The target was stage V sporulation protein S from Fannyhessea vaginae.

Target sequence: MEFLKISTKSSPASIAGAIAGMVKDGVPVNLQAVGAGAVNQAIKAVAIARGFLIPVGLDISCSPTFADINIEGHDRTAIKIAVLVHHISQNTTL

Starting antibody Fv, numbered sequentially along each chain: VH: QVQLQESGPGLVKPSQTLSLTCSFSGFSFSRSGVNVGWIRQPSGKGLEWLAHIDLFGDIYYNPSLKSRLTISKDTSKNQVSLKITSVTAADTAVYFCARLGFMPPVNIDWGQGTLVTVSS VL: DIQMTQSTSSLSASVGDRVTITCRASQDISNGLSWYQQKPGKAVKLLIYYASRLQSGVPSRFSGSGSGTDYTLTISSLQQEDFATYFCLQHHYPIYTFGQGTKLEIK

Predicted structure:
């Protein structure tokens, strides 16, 4: 499984575009962020993608978990974020 | 639908300041606006990103041109403006306003482009 | 600062050829790269997003590959309508950077 790896310097708009494209293609979306700044960018990206997807009938949410990863031989704690896709119900008549 | 329209002087003399304005519709800086900025293309040459303002209000400039660029927005008018100081013939190009949102199906929504010629 | 290099500015090829165009980033851009096609007098067209994903409506002869700093656009069997200029764009970092472009010409 390949993750969208996110850093403090990542563009939230760029990540959001990748999320939206993958969601529309039915491709599983998973994010990986190490540290507070990267987590901030990841959540911003999800929020931006959600705003784009709702008008086309798709909502998204995220499920964060802790994970130990190995970066260049060193163990690090990351936040892994699974993007969950929901089709907006047609039975809602408001 | 997203529309962007550039307005500029057409002709600018060397050493003067080039001023461009983009008026856009079909989105705003509030909820649906993403990065709005400027890209240029000299005739027969490549594309060069110049600057943008993101939806959080942060400003980014092309580092090689940063000392000469100023980008600003007017959210009440849905406008973004660019100034380039001390222009030379190397600044002759078609200038595009763009929404740099990277969302499908196009990633970038382009304006029509406006030609600016720097000539004495 | 991110530099994007397309080492070939012009490439000659014939219909039916397999064509490969490369972009190299000066640092890891985490697949935040798109490929575009531009024909004279035409709007820029998105081909590949997120380094390897084919945009809907783009012919399957186009593909993207690579990771980290090295990225490749491939046209598996060149068609007459594919003669154009091809650009990469890194947009992972908010200092967005285009490659110089590769003009693909009839041999």
């Amino acid at each position: 499984m390949e993750f969208l790896k996110i850093s403090t310097k990542s563009s939230p708009a760029s990540i959001a575009g990748a999320i939206a494209g993958m969601v529309k293609d039915g491709v599983p979306v998973n994010l990986q962020a190490v540290g507070a700044g990267a987590v901030n960018q990841a959540i911003k990206a999800v929020a931006i993608a959600r705003g784009f997807l709702i008008p086309v009938g798709l909502d998204i949410s995220c499920s964060p978990t802790f994970a130990d990863i190995n970066i260049e031989g060193h163990d690090r704690t990351a936040i892994k974020i699974a993007v969950l896709v929901h089709h907006i119900s047609q039975n809602t008549t408001l | 639908q997203v529309q962007l329209q550039e307005s500029g002087p057409g002709l600018v003399k060397p050493s003067q300041t080039l001023s461009l304005t983009c008026s856009f519709s079909g989105f705003s800086f509030s909820r649906s606006g993403v990065n709005v900025g400027w890209i240029r293309q000299p005739s027969g040459k490549g594309l060069e990103w110049l600057a943008h303002i993101d939806l959080f209000g942060d400003i980014y400039y092309n580092p090689s041109l940063k000392s000469r660029l100023t980008i600003s927005k007017d959210t009440s008018k849905n406008q973004v403006s660019l100034k380039i100081t001390s222009v030379t013939a190397a600044d002759t190009a078609v200038y595009f306003c763009a929404r740099l949102g990277f969302m499908p199906p196009v990633n970038i929504d382009w304006g029509q482009g406006t030609l600016v010629t720097v000539s004495s | 600062d991110i530099q994007m290099t397309q080492s070939t500015s012009s490439l000659s090829a014939s219909v039916g050829d397999r064509v490969t165009i490369t972009c190299r980033a000066s640092q890891d851009i985490s697949n935040g790269l798109s490929w575009y096609q531009q024909k004279p007098g035409k709007a820029v067209k998105l081909l590949i997003y997120y380094a390897s994903r084919l945009q809907s409506g783009v012919p399957s002869r186009f593909s993207g590959s690579g990771s980290g700093t090295d990225y490749t656009l491939t046209i598996s069997s060149l068609q007459q309508e594919d003669f154009a200029t091809y650009f990469c764009l890194q947009h992972h970092y908010p200092i967005y950077t285009f490659g110089q472009g590769t003009k693909l010409e009839i041999k």

All structures and binding changes described here were computed, not measured.

## Trial 1: heavy 55 and 103, light 49

Heavy L55W/M103V with light Y49L was predicted to diminish binding sharply. Heavy Leu55 and Met103 had both covered target Ile48, with the methionine also reaching target Ala16, Gly17 and Phe52. Light Tyr49 had hydrogen-bonded to target Gly21 and Asp25, which a leucine side chain cannot do. No reliable complex emerged to show which change mattered.

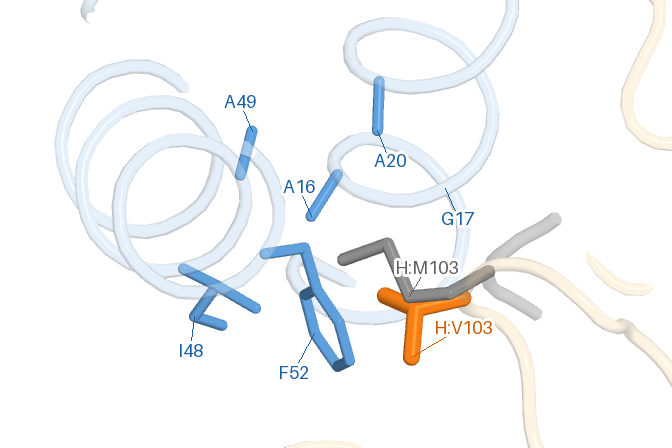
Heavy M103V beside target Ile48 and Phe52, with the old side chain gray, the new one orange and target residues blue. These views use one predicted model apiece and draw its polar contacts as dashes; only those that persist from model to model count as bonds in the text.

## Trial 2: heavy 35 and 100, light 96

For heavy N35Q/L100F with light Y96G, the predicted effect was negative. Heavy Gln35 settled against target Ala13, but heavy Phe100 found no steady partner. Removing light Tyr96 cost a hydrogen bond to target Ser11, and heavy Pro104 lost its packing against target Ala20 and Phe52.

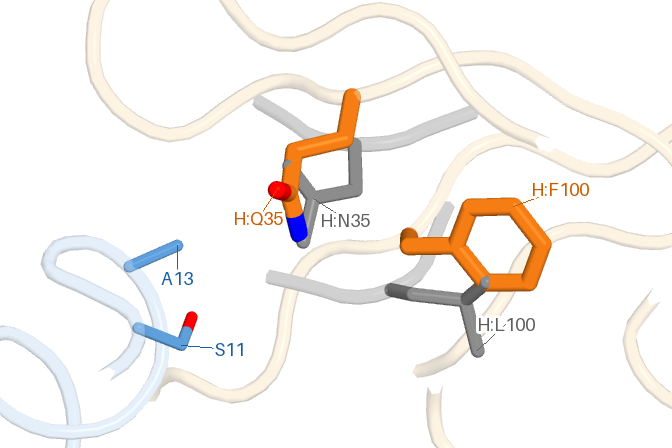
Heavy N35Q/L100F near target Ser11 and Ala13.

## Trial 3: heavy 35, light 93

Heavy N35L with light Y93E was expected to give a weaker binder. Heavy Asn35 had only grazed target Ala13, while light Tyr93 had lain against target Lys9. Glutamate might have paired with that lysine, but the modelled complex was too uncertain to interpret.

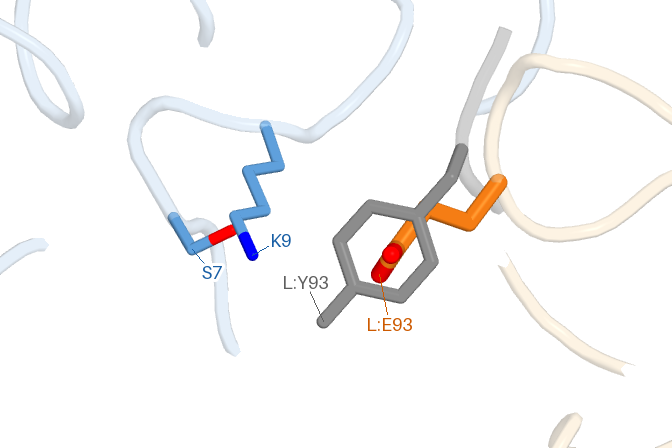
Light Y93E near target Ser7 and Lys9.

## Trial 4: heavy 34 and 102, light 50

Heavy V34I/F102L with light Y50F had a strongly negative predicted effect. Heavy Val34 had made no steady contact, whereas heavy Phe102 had rested on target Ser14, and light Tyr50 on target Leu4, Ala18 and Met22. Conservative as these mutations looked, the variant could not be placed reliably.

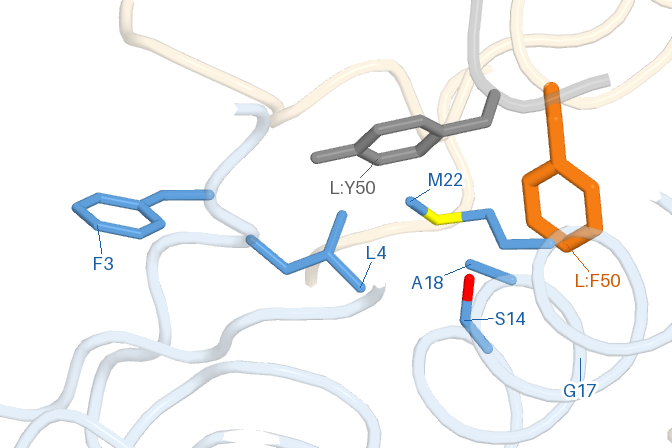
Light Y50F among target Leu4, Ser14, Ala18 and Met22.

## Trial 5: heavy 35 and 103, light 30

Heavy N35D/M103R with light S30I was predicted to boost binding and replaced the starting design as the reference. Heavy Arg103 kept only target Phe52 of the methionine's partners, heavy Asp35 had no steady contact, and light Ile30 brushed target Leu4 and Lys5. The benefit may have come through neighbours: heavy Phe102 gained target Ala13 and Phe52, and heavy Pro104 traded target Phe52 for Gly17. Light Tyr49, however, let go of target Gly21.

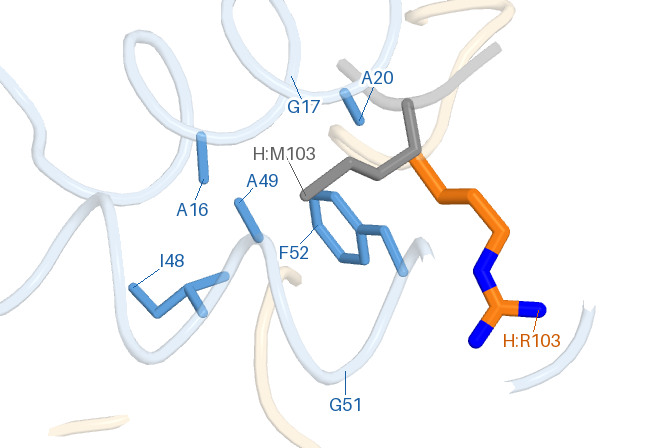
Heavy M103R near target Ile48, Gly51 and Phe52.

## Trial 6: light 30, 53 and 94

Light I30P/R53Y/P94R was expected to be a much weaker binder. Light Arg53 had formed a salt bridge with target Asp25, and light Pro94 had sat against target Ser11. Losing the charge pair was a plausible cause, though there was no trustworthy structure to check.

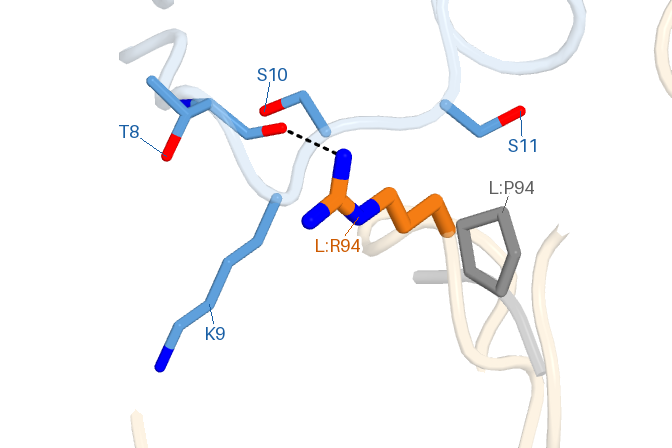
Light P94R beside target Thr8 through Ser11.

## Trial 7: heavy 32, light 94

The predicted effect of heavy S32P with light P94N was positive, and both entered the reference. Light Asn94 stayed against target Ser11 and added a backbone-to-backbone hydrogen bond with target Lys9. Unlike proline, asparagine has a backbone NH and more freedom, either of which might have allowed that bond. Heavy Pro32 only skimmed target Ile48 and Phe52.

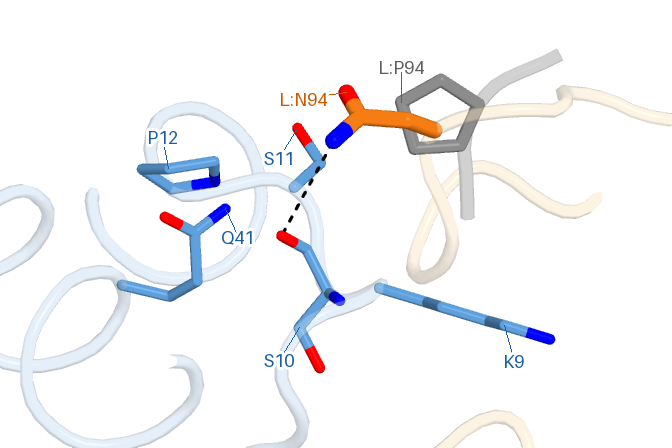
Light P94N beside target Lys9 through Pro12.

## Trial 8: light 91 and 94

Light H91N/N94Y was predicted to diminish binding greatly. Light His91 had hydrogen-bonded to target Ser14 through both backbone and side chain, and light Asn94 had held target Lys9 and Ser11. A shorter residue at the first site or a bulkier one at the second may have spoiled the fit, but no dependable pose was found.

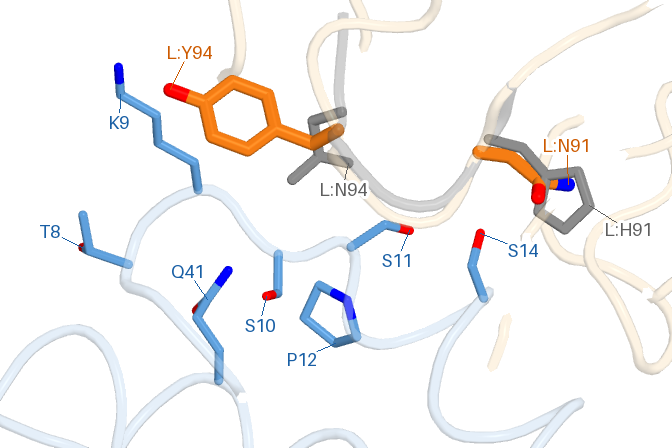
Light H91N/N94Y near target Lys9, Ser11 and Ser14.

## Trial 9: heavy 33, 102 and 103

Heavy G33R/F102I/R103S was expected to be a far weaker binder. Heavy Ile102 lost the ring's packing on target Ala13 and Ser14. Heavy Ser103 still met target Phe52 but lacked the hydrogen bond that arginine had by then made to the target Gly51 backbone. Light Tyr50 also lost its bonds to the backbone of target Ser14 and Ala18, suggesting a wider shift.

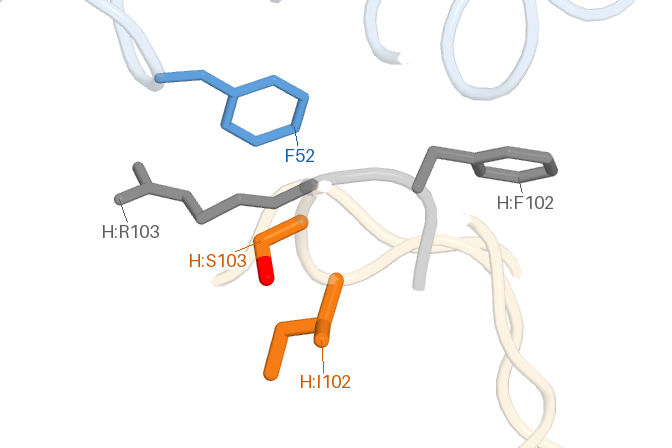
Heavy F102I/R103S near target Phe52, with the old binder laid onto the new pose.

## Trial 10: heavy 56, light 30

With heavy F56Y and light I30V, the predicted effect was strongly negative. Heavy Phe56 had leaned on target Lys44 and Ile48, whereas the more polar tyrosine made no lasting contact. Light Val30 touched target Leu4 in place of Lys5.

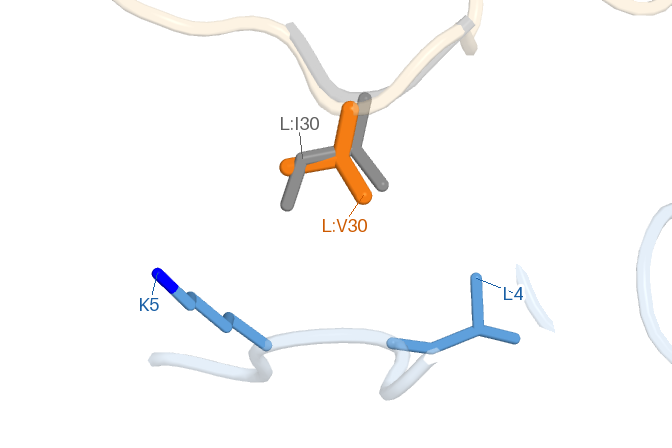
Light I30V beside target Leu4 and Lys5.

## Trial 11: heavy 55, light 93 and 94

Heavy L55I with light Y93E/N94D was predicted to diminish binding severely. Heavy Ile55, branched nearer its backbone, scarcely reached target Ile48. Light Glu93 stayed on target Lys9 without forming a salt bridge, and light Asp94 lost the backbone bond to it. The nearby positive charge apparently did little to reward these acids.

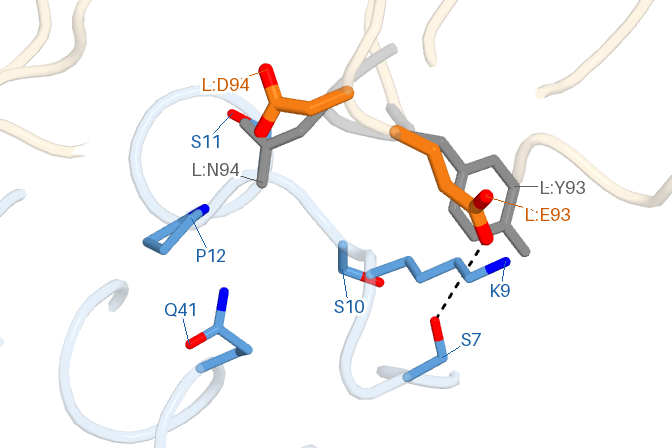
Light Y93E/N94D near target Lys9, Ser10 and Ser11.

## Trial 12: heavy 103, light 94

A weaker binder was expected from heavy R103G with light N94D. Lacking a side chain, heavy Gly103 gave up the bond to target Gly51 and most contact with target Phe52. Light Asp94 kept the backbone bond to target Lys9 this time but came away from target Ser11.

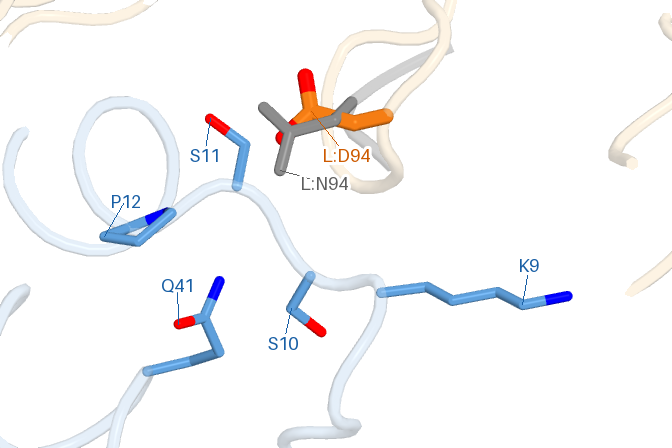
Light N94D beside target Lys9 through Pro12.

## Trial 13: heavy 55, 101 and 104

Heavy L55M/G101D/P104E was predicted to boost binding and became the reference. Heavy Glu104 exchanged proline's contact with target Gly17 for a salt bridge to target Lys24. Heavy Met55 preserved the packing on target Ile48, and heavy Asp101 had no steady partner. The bridge was a tempting explanation, but P104E was never tested alone.

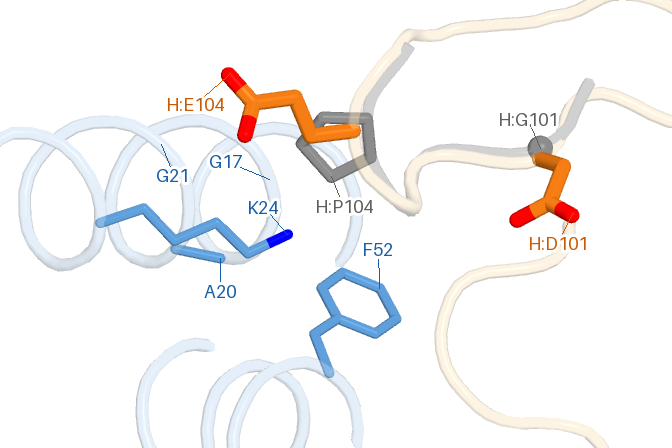
Heavy G101D/P104E with target Gly17, Lys24 and Phe52.

## Trial 14: heavy 56, light 92

Heavy F56Y with light H92Q had a large negative predicted effect. Heavy Tyr56 retained target Lys44 and Ile48 here. Light Gln92 kept the backbone bond to target Ser11 and gained a bond to target Ser14, but lost histidine's hydrogen bond to target Ser10 and its packing on target Ser10 and Ile15. That implicated the missing ring, although F56Y could also have contributed.

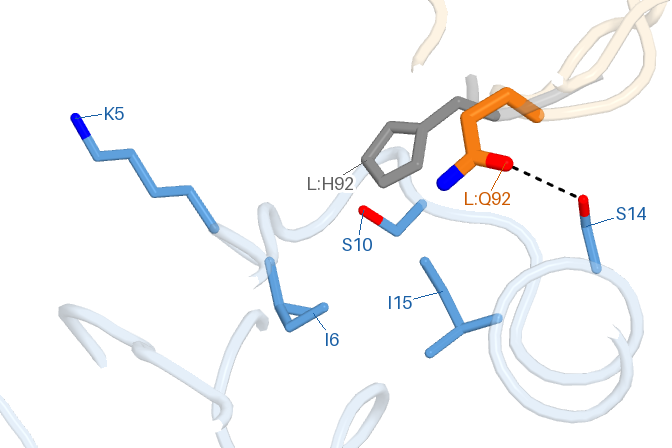
Light H92Q among target Ser10, Ser14 and Ile15.

## Trial 15: heavy 31 and 105

Heavy R31T/P105S was expected to be a stronger binder and was kept as the reference. Neither position touched the target steadily, before or after. Light Tyr50 gained packing on target Ser14, while heavy Glu104 lost its bridge to target Lys24 and light Ile30 left target Lys5. These contacts did not explain the gain.

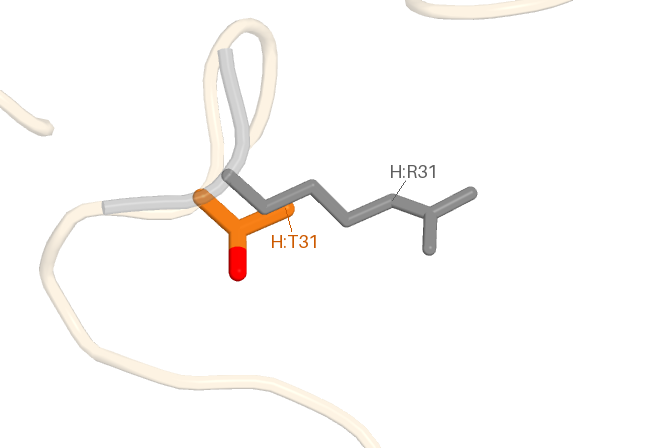
Heavy R31T, with no target residue close enough to draw.

## What the predictions favored

The trial 15 design was the best overall, predicted to bind far more strongly than the start, with a confidently modelled interface. It carried heavy R31T/S32P/N35D/L55M/G101D/M103R/P104E/P105S and light S30I/P94N.

Final sequence: VH: QVQLQESGPGLVKPSQTLSLTCSFSGFSFSTPGVDVGWIRQPSGKGLEWLAHIDMFGDIYYNPSLKSRLTISKDTSKNQVSLKITSVTAADTAVYFCARLDFRESVNIDWGQGTLVTVSS VL: DIQMTQSTSSLSASVGDRVTITCRASQDIINGLSWYQQKPGKAVKLLIYYASRLQSGVPSRFSGSGSGTDYTLTISSLQQEDFATYFCLQHHYNIYTFGQGTKLEIK

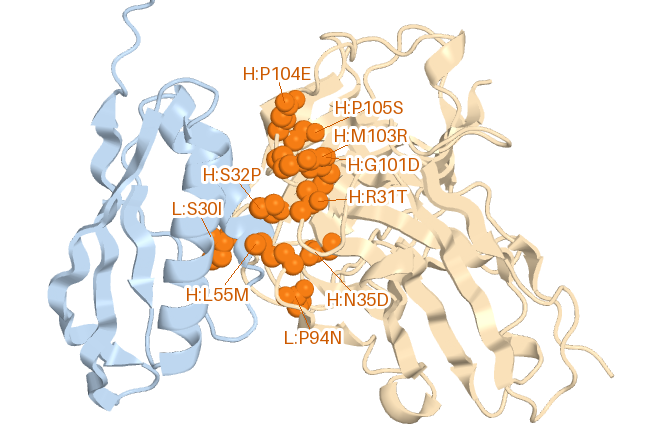
The final complex, with the target pale blue, the binder pale orange and side chains differing from the start as orange spheres.

The predictions favored a light chain that hydrogen-bonded to the target's Lys9 to Ser14 stretch through His91, His92, Asn94 and Tyr96, with light Tyr93 against the lysine. Along the adjoining helix, light Tyr50 supplied a ring and hydrogen bonds, and light Arg53 a positive charge for target Asp25.

In the heavy chain, they favored leucine or methionine at 55 and phenylalanine at 56 against target Ile48, an aromatic ring at 102 over target Ala13 and Ser14, and a long arginine at 103 reaching target Phe52.

Since mutations always came in groups, the cautions remained tentative. The predictions went against designs that shortened heavy 103, made heavy 102 aliphatic, put tyrosine at heavy 56, replaced light His91 or His92, or placed acids at light 93 or 94 or bulky residues at light 94.